Student: The target is a DUF2691 family protein from Bacillota, or possibly one domain of it: MKGCIIKNDEISIKDICNIIGDVDNYNWLITNIECYPSDEEIVKILDNEYCWIEGRSLLDLLAKEEFQWIWGVFSAFPKEIRLEEVLKYDYPYADGYKGFWENPIALQHPLAVSEIVVWDGSLILVISKKSEVVNALIENNTFAQDLEKYNME

The starting design is a 93-residue minibinder: MSEEELRARLKEARKKVYEVYHIAERIQERGEMTDDDLEEMRSQTEPVLEMMESIVGEDAVEDVMEQFERVKNSRDVNEWFELLDNMLEALRQ

Computed backbone of the complex, before any changes:
């Protein structure tokens, strides 16, 4: 399990998805959503208790409009995992979740491989079972920090 | 006020600020701010500042209130974006 933390004004969710490079290999659950798109179709997709979306469609959505996220947890699932199985567990959340700041770091959803977290419109966290996901972000962003080291400061 | 109630009121205020932000974005896309646009920006922004004051207190909004007085007659949409960005910062806890 590895994680990183980045200031929200240094990178977008779109940029993160492009850097990690395998987003379309997964289905994504998006929960604890607060964001402010102007595109009416994006509003319909995201103004729900959760959003279950294929990675390709997520990439297309993020490419269509760049908009502000205040809260959100994007959880990645291998394609063989069905929504019905995902929904047996509590929704991951960011607003009020203290576990991001506690070592050892962990994914909230038991079946998820990775989580991208927008925290209070100010920070983005990425936590993954795949260390190469986090390493790519650290290598491509001078402001990205290891999350467990951040938590010890 | 409970922590849960405060979060809900802050979310409501952020939603209102972003509604004004979208108005400014449409003005920017057209490339000019008309008299009607300027009146709309004033009439949409001032109630949000009053709402913010009731949530975060007079001291927390003092600077953005002062900025609004300088910006309210400006046809430079970038000055309005700067004001709205500072309003969002004032709502951050």

How does it sit?

Tutor: The structures are predictions, and every verdict on binding is computed from them, not measured. The binder leans on helix 1. Its Arg7 forms a salt bridge with target Asp95, Lys11 touches target Glu34, and Arg14 pairs with Glu34 while resting against target Ile70. Further along, Lys15 meets target Tyr36, and Tyr18 lies against target Tyr36, Gln68 and Ile70. Binder His22 hydrogen-bonds to the Tyr36 backbone and touches target Ser38. From a binder loop, Arg92 hydrogen-bonds to the backbone of target Asp120.

Student: Taking that binder as the baseline, what happens to binding if we go with Arg7→Asn + Arg92→Glu?

Tutor: It is predicted to get far weaker, with no reliable docking. Asparagine cannot keep the salt bridge to target Asp95, and glutamate brings a negative charge toward target Asp120. Either substitution could be responsible.

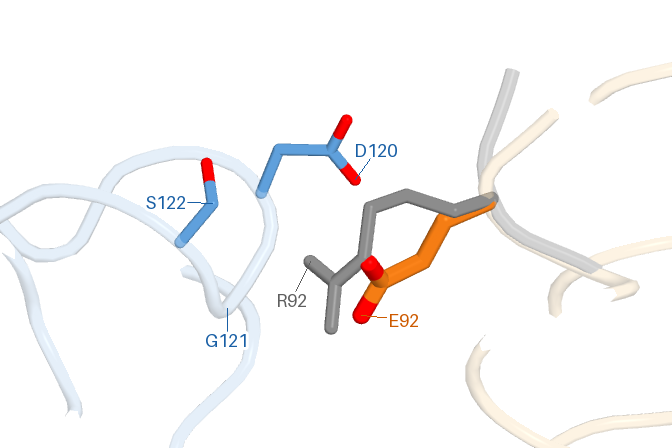
Arg92→Glu, overlaid on the baseline pose, with the old side chain gray, the new one orange, and target Asp120, Gly121 and Ser122 blue. Dashes in these pictures mark polar contacts in a single prediction; some don't hold up in repeat predictions, and the text doesn't count them.

Student: In what direction, if any, would Arg7→Gln move binding?

Tutor: Downward, in the prediction, and the binder's placement becomes uncertain. Glutamine is polar but shorter and uncharged, which suggests that target Asp95 needs arginine's charge, its reach, or both.

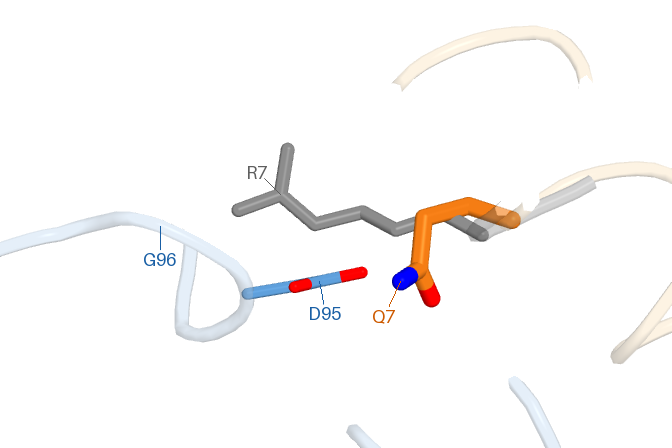
Arg7→Gln with target Asp95 and Gly96.

Student: Does Arg14→Asn + His22→Thr retain less affinity than the baseline?

Tutor: Yes, far less is expected, and no dependable pose emerges. The shorter side chains probably give up Arg14's salt bridge to target Glu34 and His22's hydrogen bond to target Tyr36, but this step cannot separate their costs.

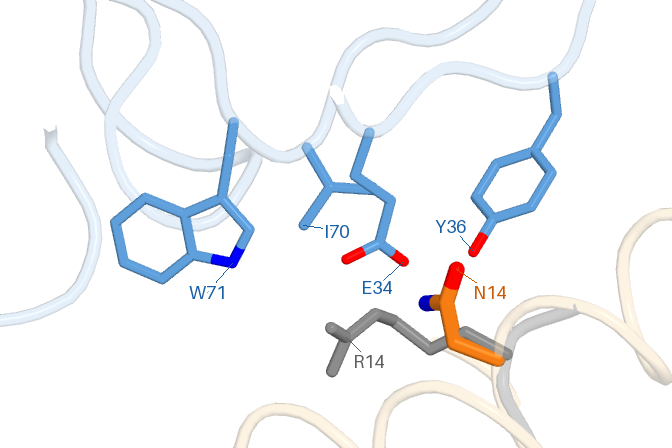
Arg14→Asn, overlaid on the baseline pose, with target Glu34, Tyr36, Ile70 and Trp71.

Student: What happens if we go with Tyr18→Phe?

Tutor: Predicted binding improves, and this becomes the baseline. The ring still lies against target Tyr36, Gln68 and Ile70, while binder Arg92 gains packing against target Asp120. Only a hydroxyl is removed, so this partly hydrophobic patch may prefer a less polar ring.

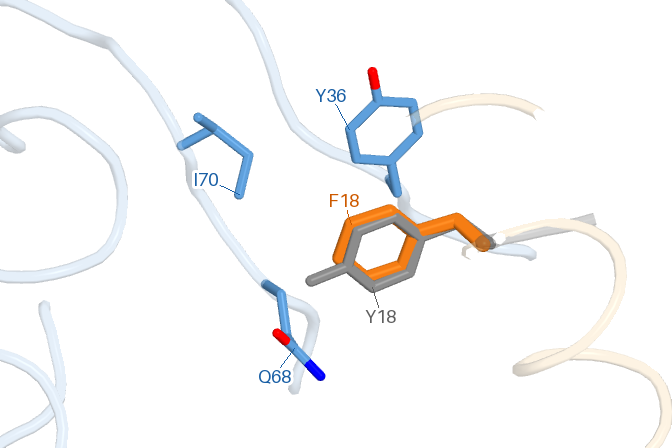
Tyr18→Phe with target Tyr36, Gln68 and Ile70.

Student: Which way, if any, would Arg7→Ile + Lys11→Pro move binding?

Tutor: Sharply downward, as modelled, leaving no trustworthy pose. Isoleucine cannot pair with target Asp95. Proline replaces the lysine that touches target Glu34 and, lacking a backbone amide hydrogen, may also distort helix 1.

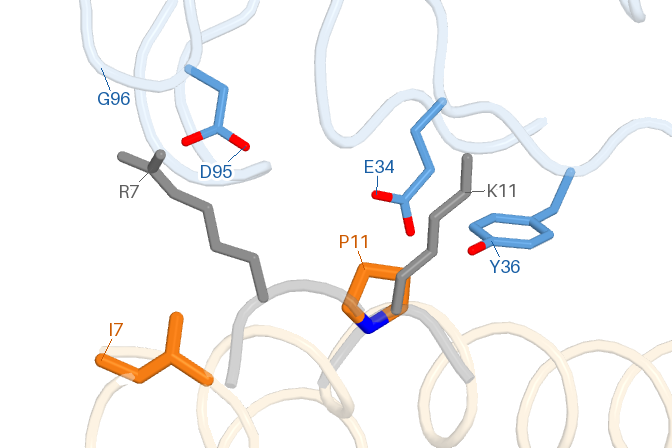
Arg7→Ile + Lys11→Pro with target Glu34, Tyr36, Asp95 and Gly96.

Student: Does Gln67→Val retain less affinity than the baseline?

Tutor: No, its predicted affinity is about the same. Neither side chain at this helix 3 position steadily contacts the target. Binder Arg92 loses its packing against target Asp120 at no evident cost. The baseline keeps Gln67.

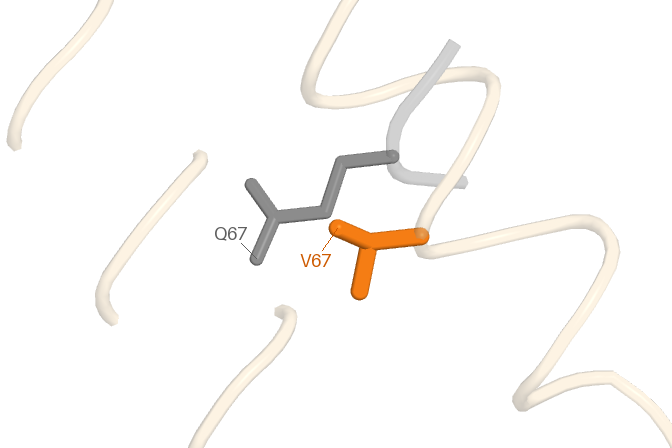
Gln67→Val, with no target residue close enough to draw.

Student: What happens to binding with Lys15→Ala?

Tutor: Nothing really; the prediction is roughly unchanged, so the baseline stays. Alanine touches target Tyr36 as lysine does, suggesting that this contact needs neither a long chain nor a charge.

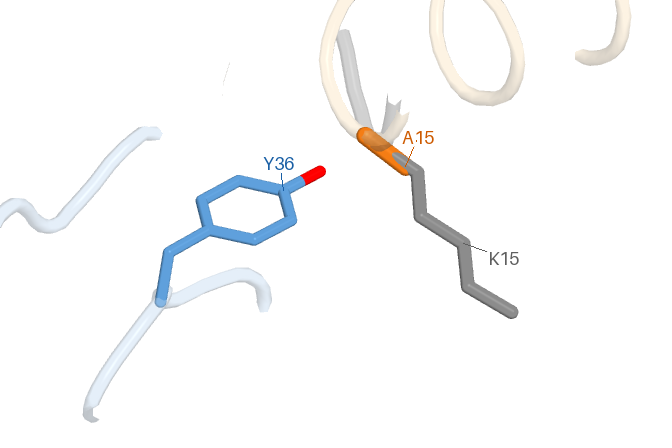
Lys15→Ala with target Tyr36.

Student: In what direction, if any, would Arg7→Phe + Phe18→Ile take binding?

Tutor: A long way down in the prediction, with no settled placement. Phenylalanine offers target Asp95 no charge, and branched isoleucine may fit target Tyr36, Gln68 and Ile70 less well than a flat ring. Their separate effects are unknown.

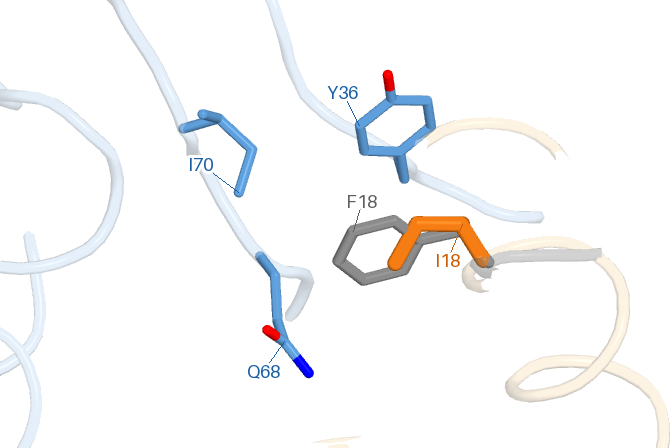
Phe18→Ile, overlaid on the baseline pose, with target Tyr36, Gln68 and Ile70.

Student: Does Val77→Pro hold less affinity than the baseline?

Tutor: No, computed affinity is about the same, and the substitution is not carried forward. Neither residue makes steady target contact. Proline often disrupts helices, but this spot in helix 4 appears to tolerate it.

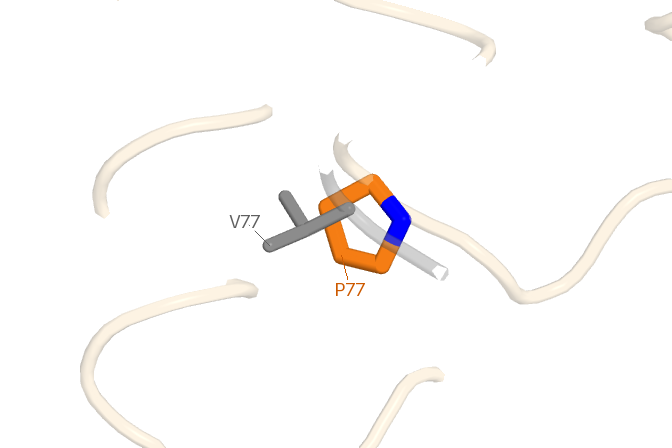
Val77→Pro, with no target residue near enough to show.

Student: What happens if we go with Lys15→Ala + Gln44→Leu?

Tutor: Binding is predicted to improve, and both enter the baseline. Ala15 keeps the contact with target Tyr36, while position 44, in helix 2, has no steady target contact before or after. Since Lys15→Ala alone is neutral, Leu44 seems to matter, by itself or with Ala15. The contacts do not explain why.

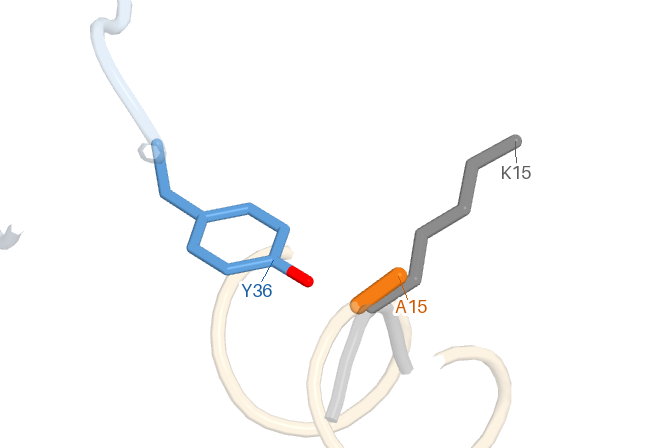
Lys15→Ala beside target Tyr36.

Student: Which way, if any, would Arg7→Lys + Arg14→Tyr shift binding?

Tutor: Steeply downward, by prediction, with no reliable pose. Lysine keeps the charge facing target Asp95 but lacks arginine's forked hydrogen-bonding group. Tyrosine cannot form a salt bridge with target Glu34. Because they change together, this does not show whether lysine alone would serve.

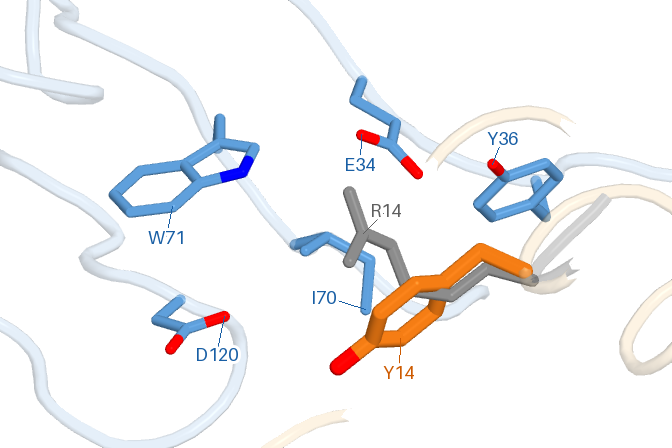
Arg14→Tyr, overlaid on the baseline pose, with target Glu34, Tyr36, Ile70, Trp71 and Asp120.

Student: Does Met87→Gln + Glu89→Ala retain less affinity than the baseline?

Tutor: No, it is predicted to hold more, and both are carried forward. These helix 4 positions make no steady target contact in either form, and binder His22 loses its packing against target Ser38. The contacts leave the gain unexplained, and neither substitution can be credited alone.

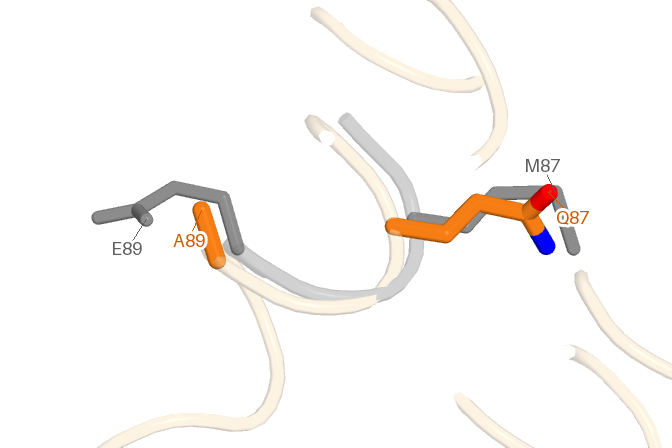
Met87→Gln + Glu89→Ala, with no target residue close enough to draw.

Student: What happens to binding with Asp37→Glu + Pro47→Ala?

Tutor: Modelled binding is roughly unchanged, so the baseline stands. Both positions lie in helix 2, without steady target contact before or after.

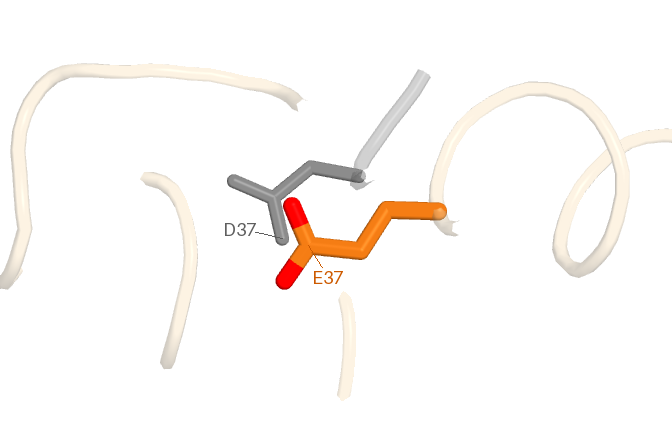
Asp37→Glu, with no target residue near enough to show.

Student: In what direction, if any, would Phe18→Tyr + Arg92→Tyr move binding?

Tutor: Far downward, as computed. Tyr18 keeps target Tyr36 and Gln68 but loses Ile70. Tyr92 touches that isoleucine as well as target Asp120, which Arg92 rests against in the baseline. Hydrogen bonds disappear between binder Tyr21 and target Gln68, and between the binder's Gln93 backbone and Asp120. Binder His22 trades packing against Tyr36 for target Ser38. The new ring at 92 may compete for Ile70, though the earlier comparison at position 18 suggests that restoring the hydroxyl also costs something.

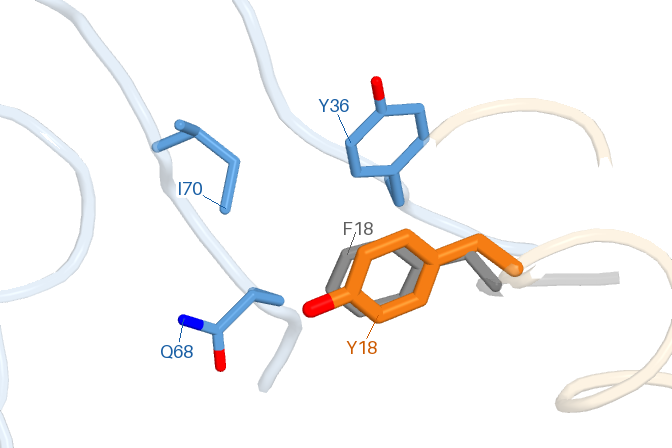
Phe18→Tyr with target Tyr36, Gln68 and Ile70.

Student: Does Arg7→Lys + Phe18→Leu retain less affinity than the baseline?

Tutor: Yes, far less is predicted, and the docking is uncertain. Lysine may pair less well with target Asp95, and leucine may cover less of target Tyr36, Gln68 and Ile70. Preserving charge and hydrophobicity is apparently not enough for this pair.

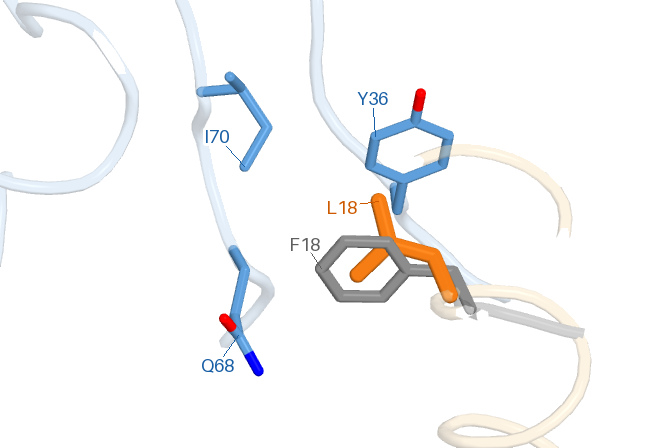
Phe18→Leu, overlaid on the baseline pose, with target Tyr36, Gln68 and Ile70.

Student: What happens if we go with Pro47→Ala alone?

Tutor: Nothing really; expected binding is about the same, and Pro47 stays. Neither residue steadily touches the target. Binder His22 regains packing against target Ser38, without evident benefit.

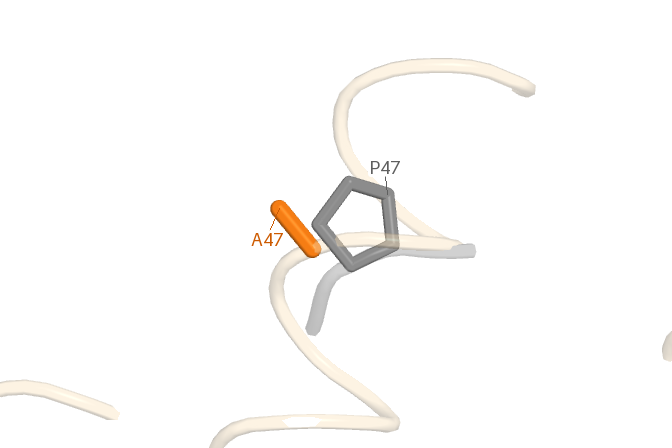
Pro47→Ala, with no target residue close enough to draw.

Student: Which design comes out best overall?

Tutor: The one carrying Lys15→Ala + Tyr18→Phe + Gln44→Leu + Met87→Gln + Glu89→Ala. It has a confidently modelled interface and is predicted to bind far better than the start. Its sequence is: MSEEELRARLKEARAKVFEVYHIAERIQERGEMTDDDLEEMRSLTEPVLEMMESIVGEDAVEDVMEQFERVKNSRDVNEWFELLDNQLAALRQ

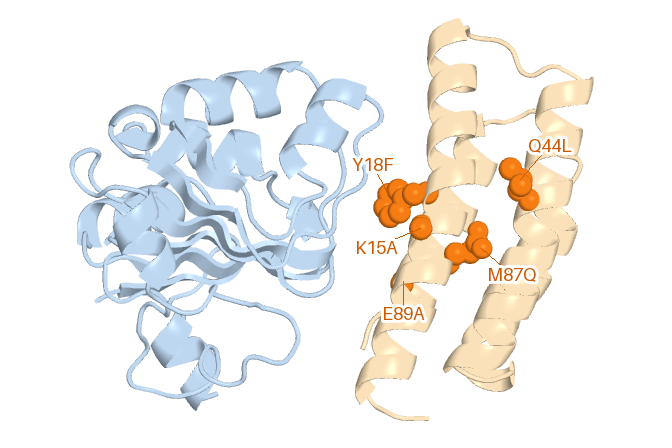
The final complex, with the target pale blue, the binder pale orange, and side chains that differ from the start as orange spheres.

Student: So what does this target want from a binder?

Tutor: The predictions favor a helix offering arginine at 7 and 14 to target Asp95 and Glu34, and phenylalanine at 18 to target Tyr36, Gln68 and Ile70. Single substitutions support Arg7 and Phe18; the case for Arg14 rests on its contacts and on paired changes.

Around them, binder Lys11 touches target Glu34, alanine suffices at 15, Tyr21 hydrogen-bonds to target Gln68, and His22 hydrogen-bonds to target Ser38 and the Tyr36 backbone. Binder Arg92 and the Gln93 backbone meet target Asp120. Away from the interface, the predictions favor Leu44 in the Ala15 design and Gln87 with Ala89, for unclear reasons.

They argue against replacing Arg7 or returning the hydroxyl to position 18. From paired substitutions only, they also caution against losing Arg14 or His22, proline at 11, aliphatic side chains at 18, and glutamate or tyrosine at 92.